Client: The target is a MurR/RpiR family transcriptional regulator from Mesorhizobium.

Target sequence: MKSLGLKDKPKSLHEIKTAIAKREVRLSPALEKVARQALERPEIVAFESAAEIANRCSVSTTALTRLARCFGFSTFREMKKVFQDNLRSGSARFATQAPKIVRSVQPG

Starting minibinder: SNKIRRFFRKLDEKIKELAKAKNPKEVEEEIFVVFLDGVFEMGLKEFKPIFEKYFLKFLKKAAKKYGVPFRRLKKIYEEMKDFLEQLMENQ

Consultant: Every structure and binding effect discussed here is computed rather than measured.

Client: What does the first round, Phe40→Lys in the binder, do?

Consultant: It underperforms the starting design, our initial reference, in silico. Phe40, on helix 2, lies against target Ala46, Phe47, Gln84, Leu87 and Arg88. With lysine, no reliable binding arrangement emerges, probably because a charged, flexible chain substitutes poorly for a ring among nonpolar groups.

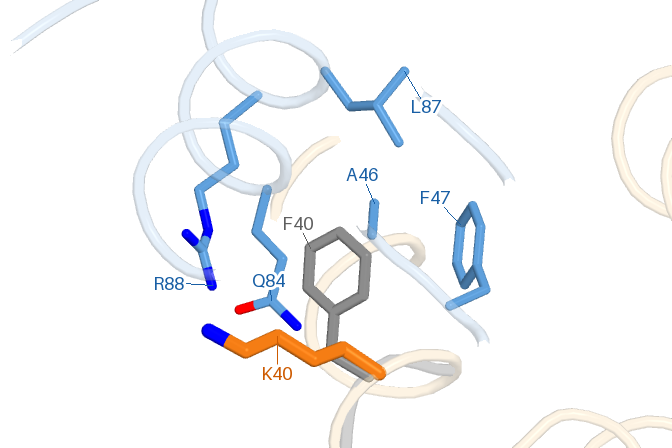
Phe40→Lys near target Phe47, Leu87 and Arg88, with the old side chain gray, the new one orange and target residues blue. Throughout, dashed lines are the polar contacts of just the one model drawn; the text goes by what most predictions agree on, which may be fewer bonds.

Client: And Phe32→Leu/Leu87→Phe/Glu89→Leu?

Consultant: These changes are predicted to diminish binding, and the binder's placement becomes uncertain. Of the three original residues, only Leu87, on binder helix 4, holds steady contacts, with target Glu43 and Phe47. A ring might crowd that spot, though the individual effects cannot be separated.

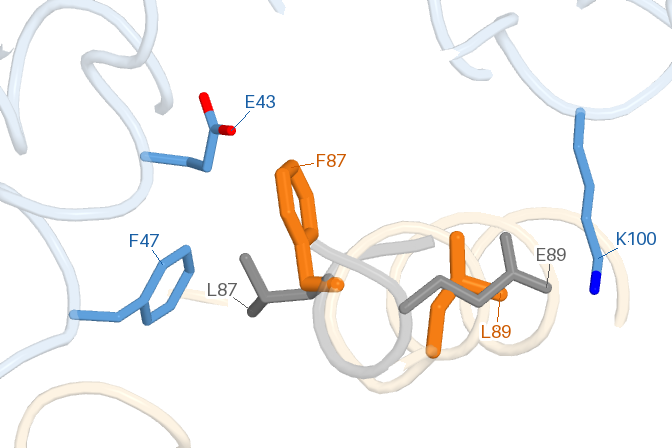
Leu87→Phe/Glu89→Leu with target Glu43, Phe47 and Lys100.

Client: How does Val33→Asp fare?

Consultant: It underperforms in silico. Val33, on helix 2, rests against target Arg88, while the aspartate variant has no dependable fit. An acid beside arginine might seem attractive, but valine's nonpolar contact apparently serves better.

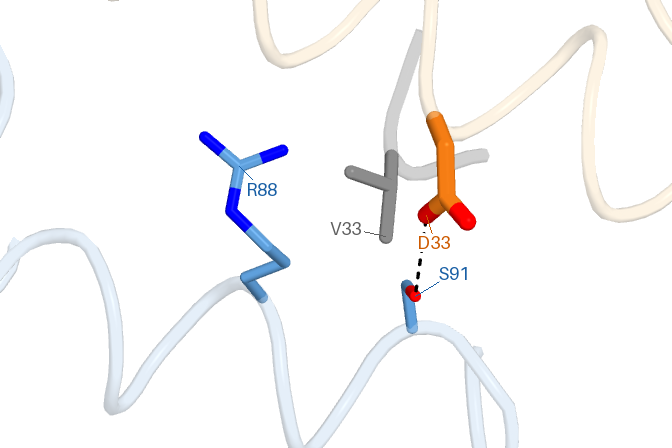
Val33→Asp beside target Arg88 and Ser91.

Client: What about Glu79→Asp?

Consultant: Predicted binding is essentially unchanged, so the reference stays. Glu79, on helix 4, has no consistent partner, and the shorter aspartate only grazes target Ala95 as the binder shifts. Keeping the charge presumably disturbs little.

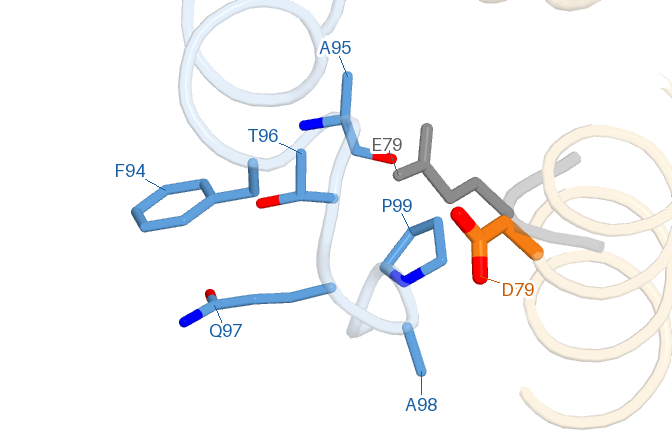
Glu79→Asp near target Phe94, Ala95 and Gln97.

Client: And Leu36→Met?

Consultant: Predicted binding diminishes. Leu36, on helix 2, sits against target Leu87, but with methionine the complex is uncertain. Both are hydrophobic, so leucine's branched shape and lower flexibility may matter.

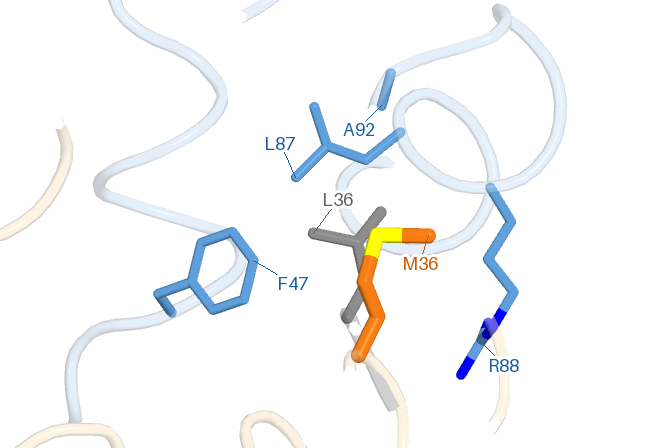
Leu36→Met with target Phe47, Leu87 and Arg88.

Client: What comes of Phe32→Glu/Phe40→Glu/Leu87→Ala?

Consultant: This round underperforms in silico, with no convincing docking. Binder Phe32 has no steady contact to lose, but binder Phe40 and Leu87 both meet target Phe47. Making one acidic and shortening the other plausibly strips away its nonpolar cover.

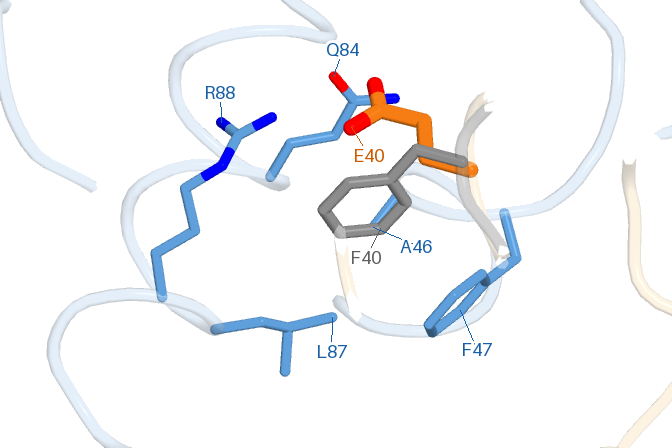
Phe40→Glu near target Ala46, Phe47 and Arg88.

Client: How about Glu29→His?

Consultant: It outperforms the reference in silico and replaces it. Glu29, on helix 2, has no stable partner, whereas histidine brushes target Arg88 and Arg93. The binder shifts, and its Gln86 loses contact with target Ile101. Such faint new contacts do not explain the gain.

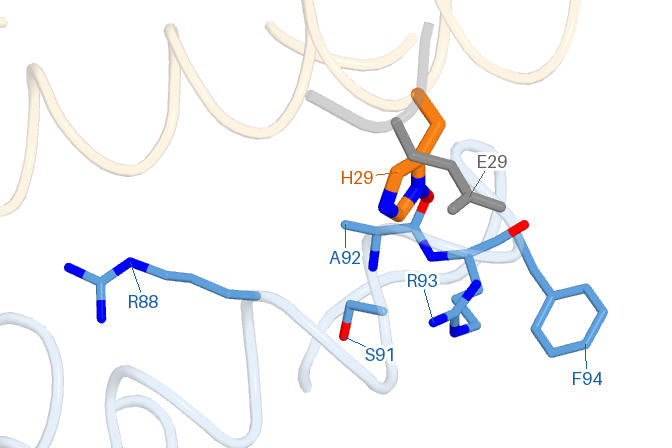
Glu29→His near target Arg88, Arg93 and Phe94.

Client: With His29 in place, what does Leu36→Ile/Phe40→His/Gln86→Arg do?

Consultant: It is predicted to diminish binding sharply, leaving no trustworthy arrangement. In the reference, binder Leu36 and Phe40 both press on target Leu87 and Arg88, while Gln86, on helix 4, merely skims target Ala98. Altered branching and a smaller, more polar ring could spoil that packing, but no change is isolated.

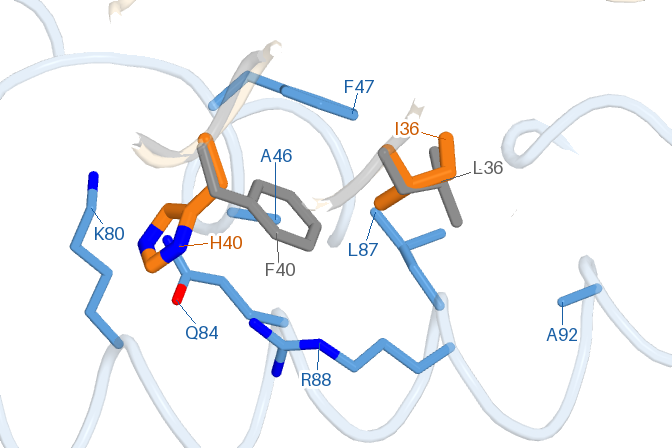
Leu36→Ile/Phe40→His with target Phe47, Leu87 and Arg88.

Client: And Phe40→Tyr alone?

Consultant: It underperforms by a wide margin in silico, and the binder cannot be placed reliably. Tyrosine adds only a hydroxyl, which suggests that phenylalanine's site around target Ala46, Phe47 and Leu87 lacks either the room or a hydrogen-bond partner for it.

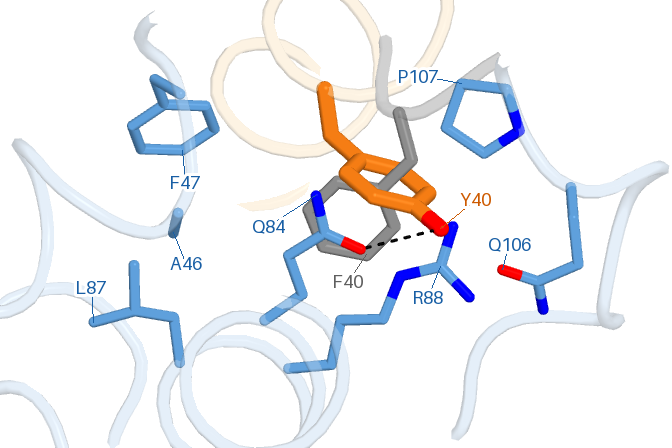
Phe40→Tyr near target Ala46, Phe47 and Gln84.

Client: What happens with His29→Glu/Gln86→Glu/Asn90→Ser?

Consultant: Predicted binding diminishes greatly, and the docking becomes doubtful. This undoes the helpful histidine, adds an acid near target Ala98, and replaces loop residue Asn90, which has a backbone hydrogen bond to target Arg41. The reversal probably contributes, though its share is unknown.

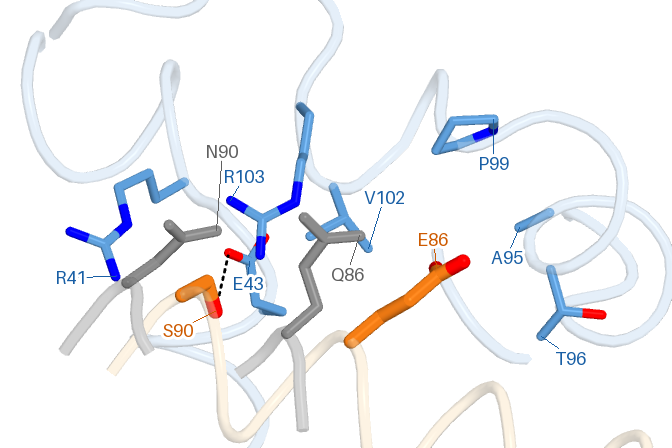
Gln86→Glu/Asn90→Ser with target Arg41, Glu43 and Arg103.

Client: And Val39→Ala/Arg72→Tyr/Lys75→Phe?

Consultant: Together they are predicted to boost binding, and all three join His29 in the reference. On helix 2, Ala39 keeps valine's contact with target Phe47. On helix 4, where Arg72 and Lys75 have no steady partners, Tyr72 grazes target Ile101 and Phe75 rests on target Gln97. The binder repositions, bringing its Phe32 against target Phe94 while its Gln91 loses a hydrogen bond to target Arg56. Broader aromatic packing may explain the gain, but the credit belongs to the set.

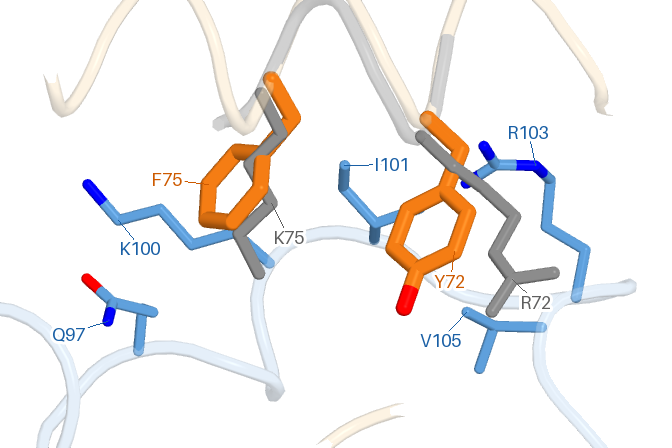
Arg72→Tyr/Lys75→Phe near target Gln97 and Ile101.

Client: From there, how does Lys25→Asp/His29→Glu/Leu87→Thr do?

Consultant: It underperforms in silico. On helix 2, position 25 trades a faint contact with target Ala98 for one with Lys100, and position 29 goes from brushing target Arg88 to lying against Ala95. Binder Thr87 still meets target Glu43 and Phe47, but the binder shifts and its Phe75 leaves target Gln97. That loss, or threonine's smaller nonpolar surface, could be responsible.

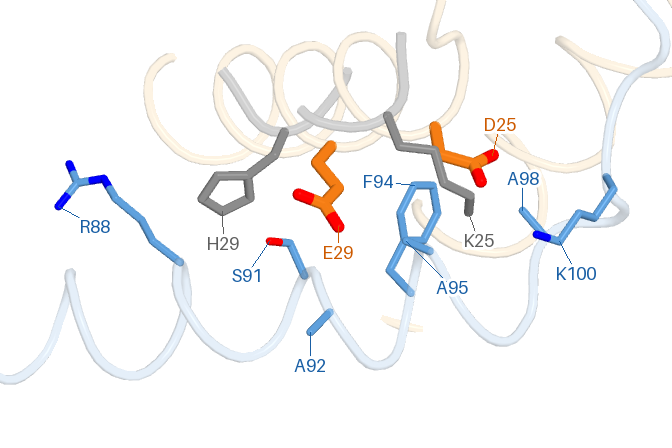
Lys25→Asp/His29→Glu with target Arg88, Ala95 and Lys100.

Client: What about Asn90→Phe?

Consultant: It roughly matches the reference in silico and is not kept. In this reference, Asn90 only skims target Arg41 and Arg56, while Phe90 makes a backbone hydrogen bond to that Arg41. Such a bond needs no ring, so the extra bulk seems to add little.

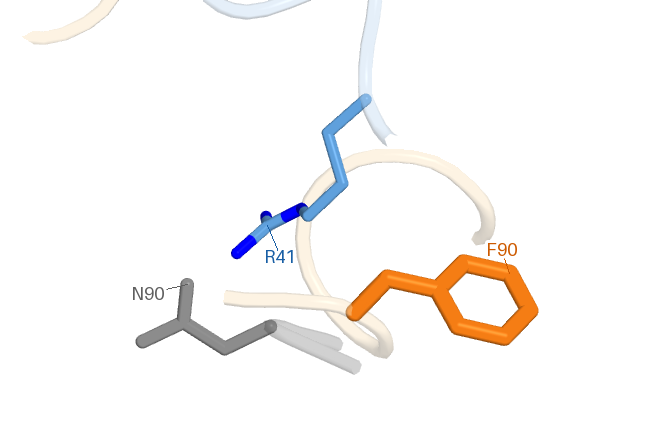
Asn90→Phe beside target Arg41.

Client: And Asp37→Val/Phe75→Gly/Asn90→Trp?

Consultant: This round is predicted to diminish binding steeply, with no credible complex. It removes the salt bridge from Asp37, on helix 2, to target Arg88, along with the ring against target Gln97. Glycine may also loosen helix 4, and the effect of tryptophan in the loop is unclear.

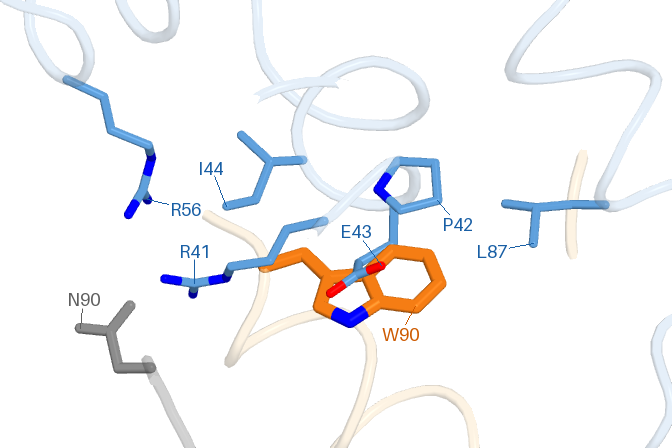
Asn90→Trp near target Arg41, Glu43 and Arg56.

Client: What does Asp37→Ser/Phe75→Val/Asp82→Met give?

Consultant: A design that heavily underperforms in silico. Ser37 offers target Arg88 a hydrogen bond instead of a salt bridge, and Val75 has no steady partner. On helix 4, Met82 replaces an unengaged aspartate and just reaches target Gln97. The binder moves, separating its Phe32 from target Phe94. Losing both charge pairing and aromatic packing is a likely cause.

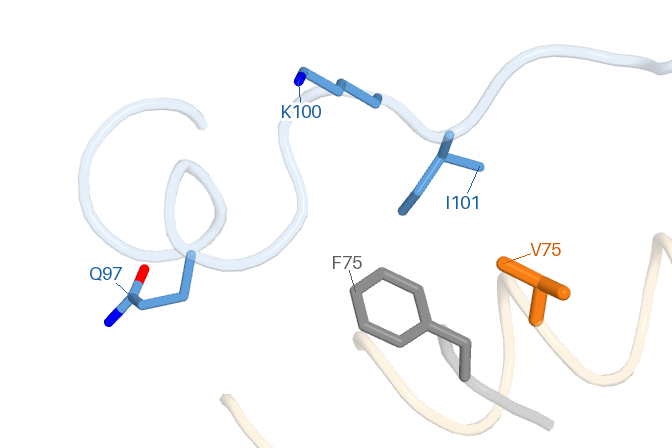
Phe75→Val with target Gln97, Lys100 and Ile101.

Client: And Phe40→Ser?

Consultant: Predicted binding diminishes drastically, and no reliable placement remains. Small, polar serine presumably cannot span target Ala46, Phe47, Gln84, Leu87 and Arg88 as phenylalanine does.

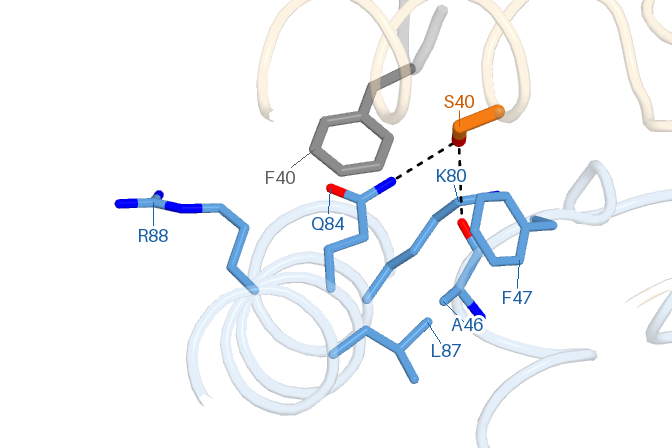
Phe40→Ser near target Phe47, Gln84 and Leu87.

Client: Which design is best overall?

Consultant: The one carrying Glu29→His/Val39→Ala/Arg72→Tyr/Lys75→Phe. It far outperforms the start in silico, although confidence in its modelled interface is moderate.

Its sequence: SNKIRRFFRKLDEKIKELAKAKNPKEVEHEIFVVFLDGAFEMGLKEFKPIFEKYFLKFLKKAAKKYGVPFRYLKFIYEEMKDFLEQLMENQ

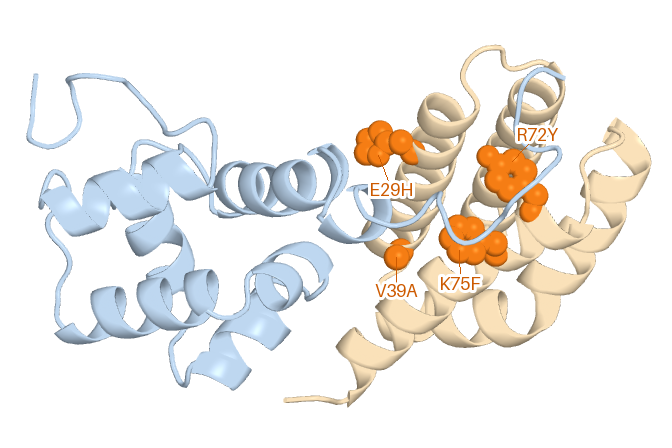
The final complex, with the target pale blue, the binder pale orange and side chains that differ from the start as orange spheres.

Client: So what does this target want from a binder?

Consultant: The predictions favor nonpolar cover for target Phe47, supplied by binder Ala39, Phe40, Leu44, Phe83 and Leu87. The evidence is clearest for phenylalanine at 40, where lysine, serine and even tyrosine each diminish predicted binding. Nearby on helix 2, they prefer leucine to methionine at 36 and valine to aspartate at 33. Histidine beats glutamate at 29, for unclear reasons.

They also favor designs with an acid at binder position 37 to pair with target Arg88, leucine at 87, and rings at 32 and 75 against target Phe94 and Gln97. Those preferences come from combined changes, so they are less certain. On this evidence, avoid putting polar groups in the central nonpolar patch, giving up the salt bridge and outer rings together, or assuming that a similar side chain will fit equally well.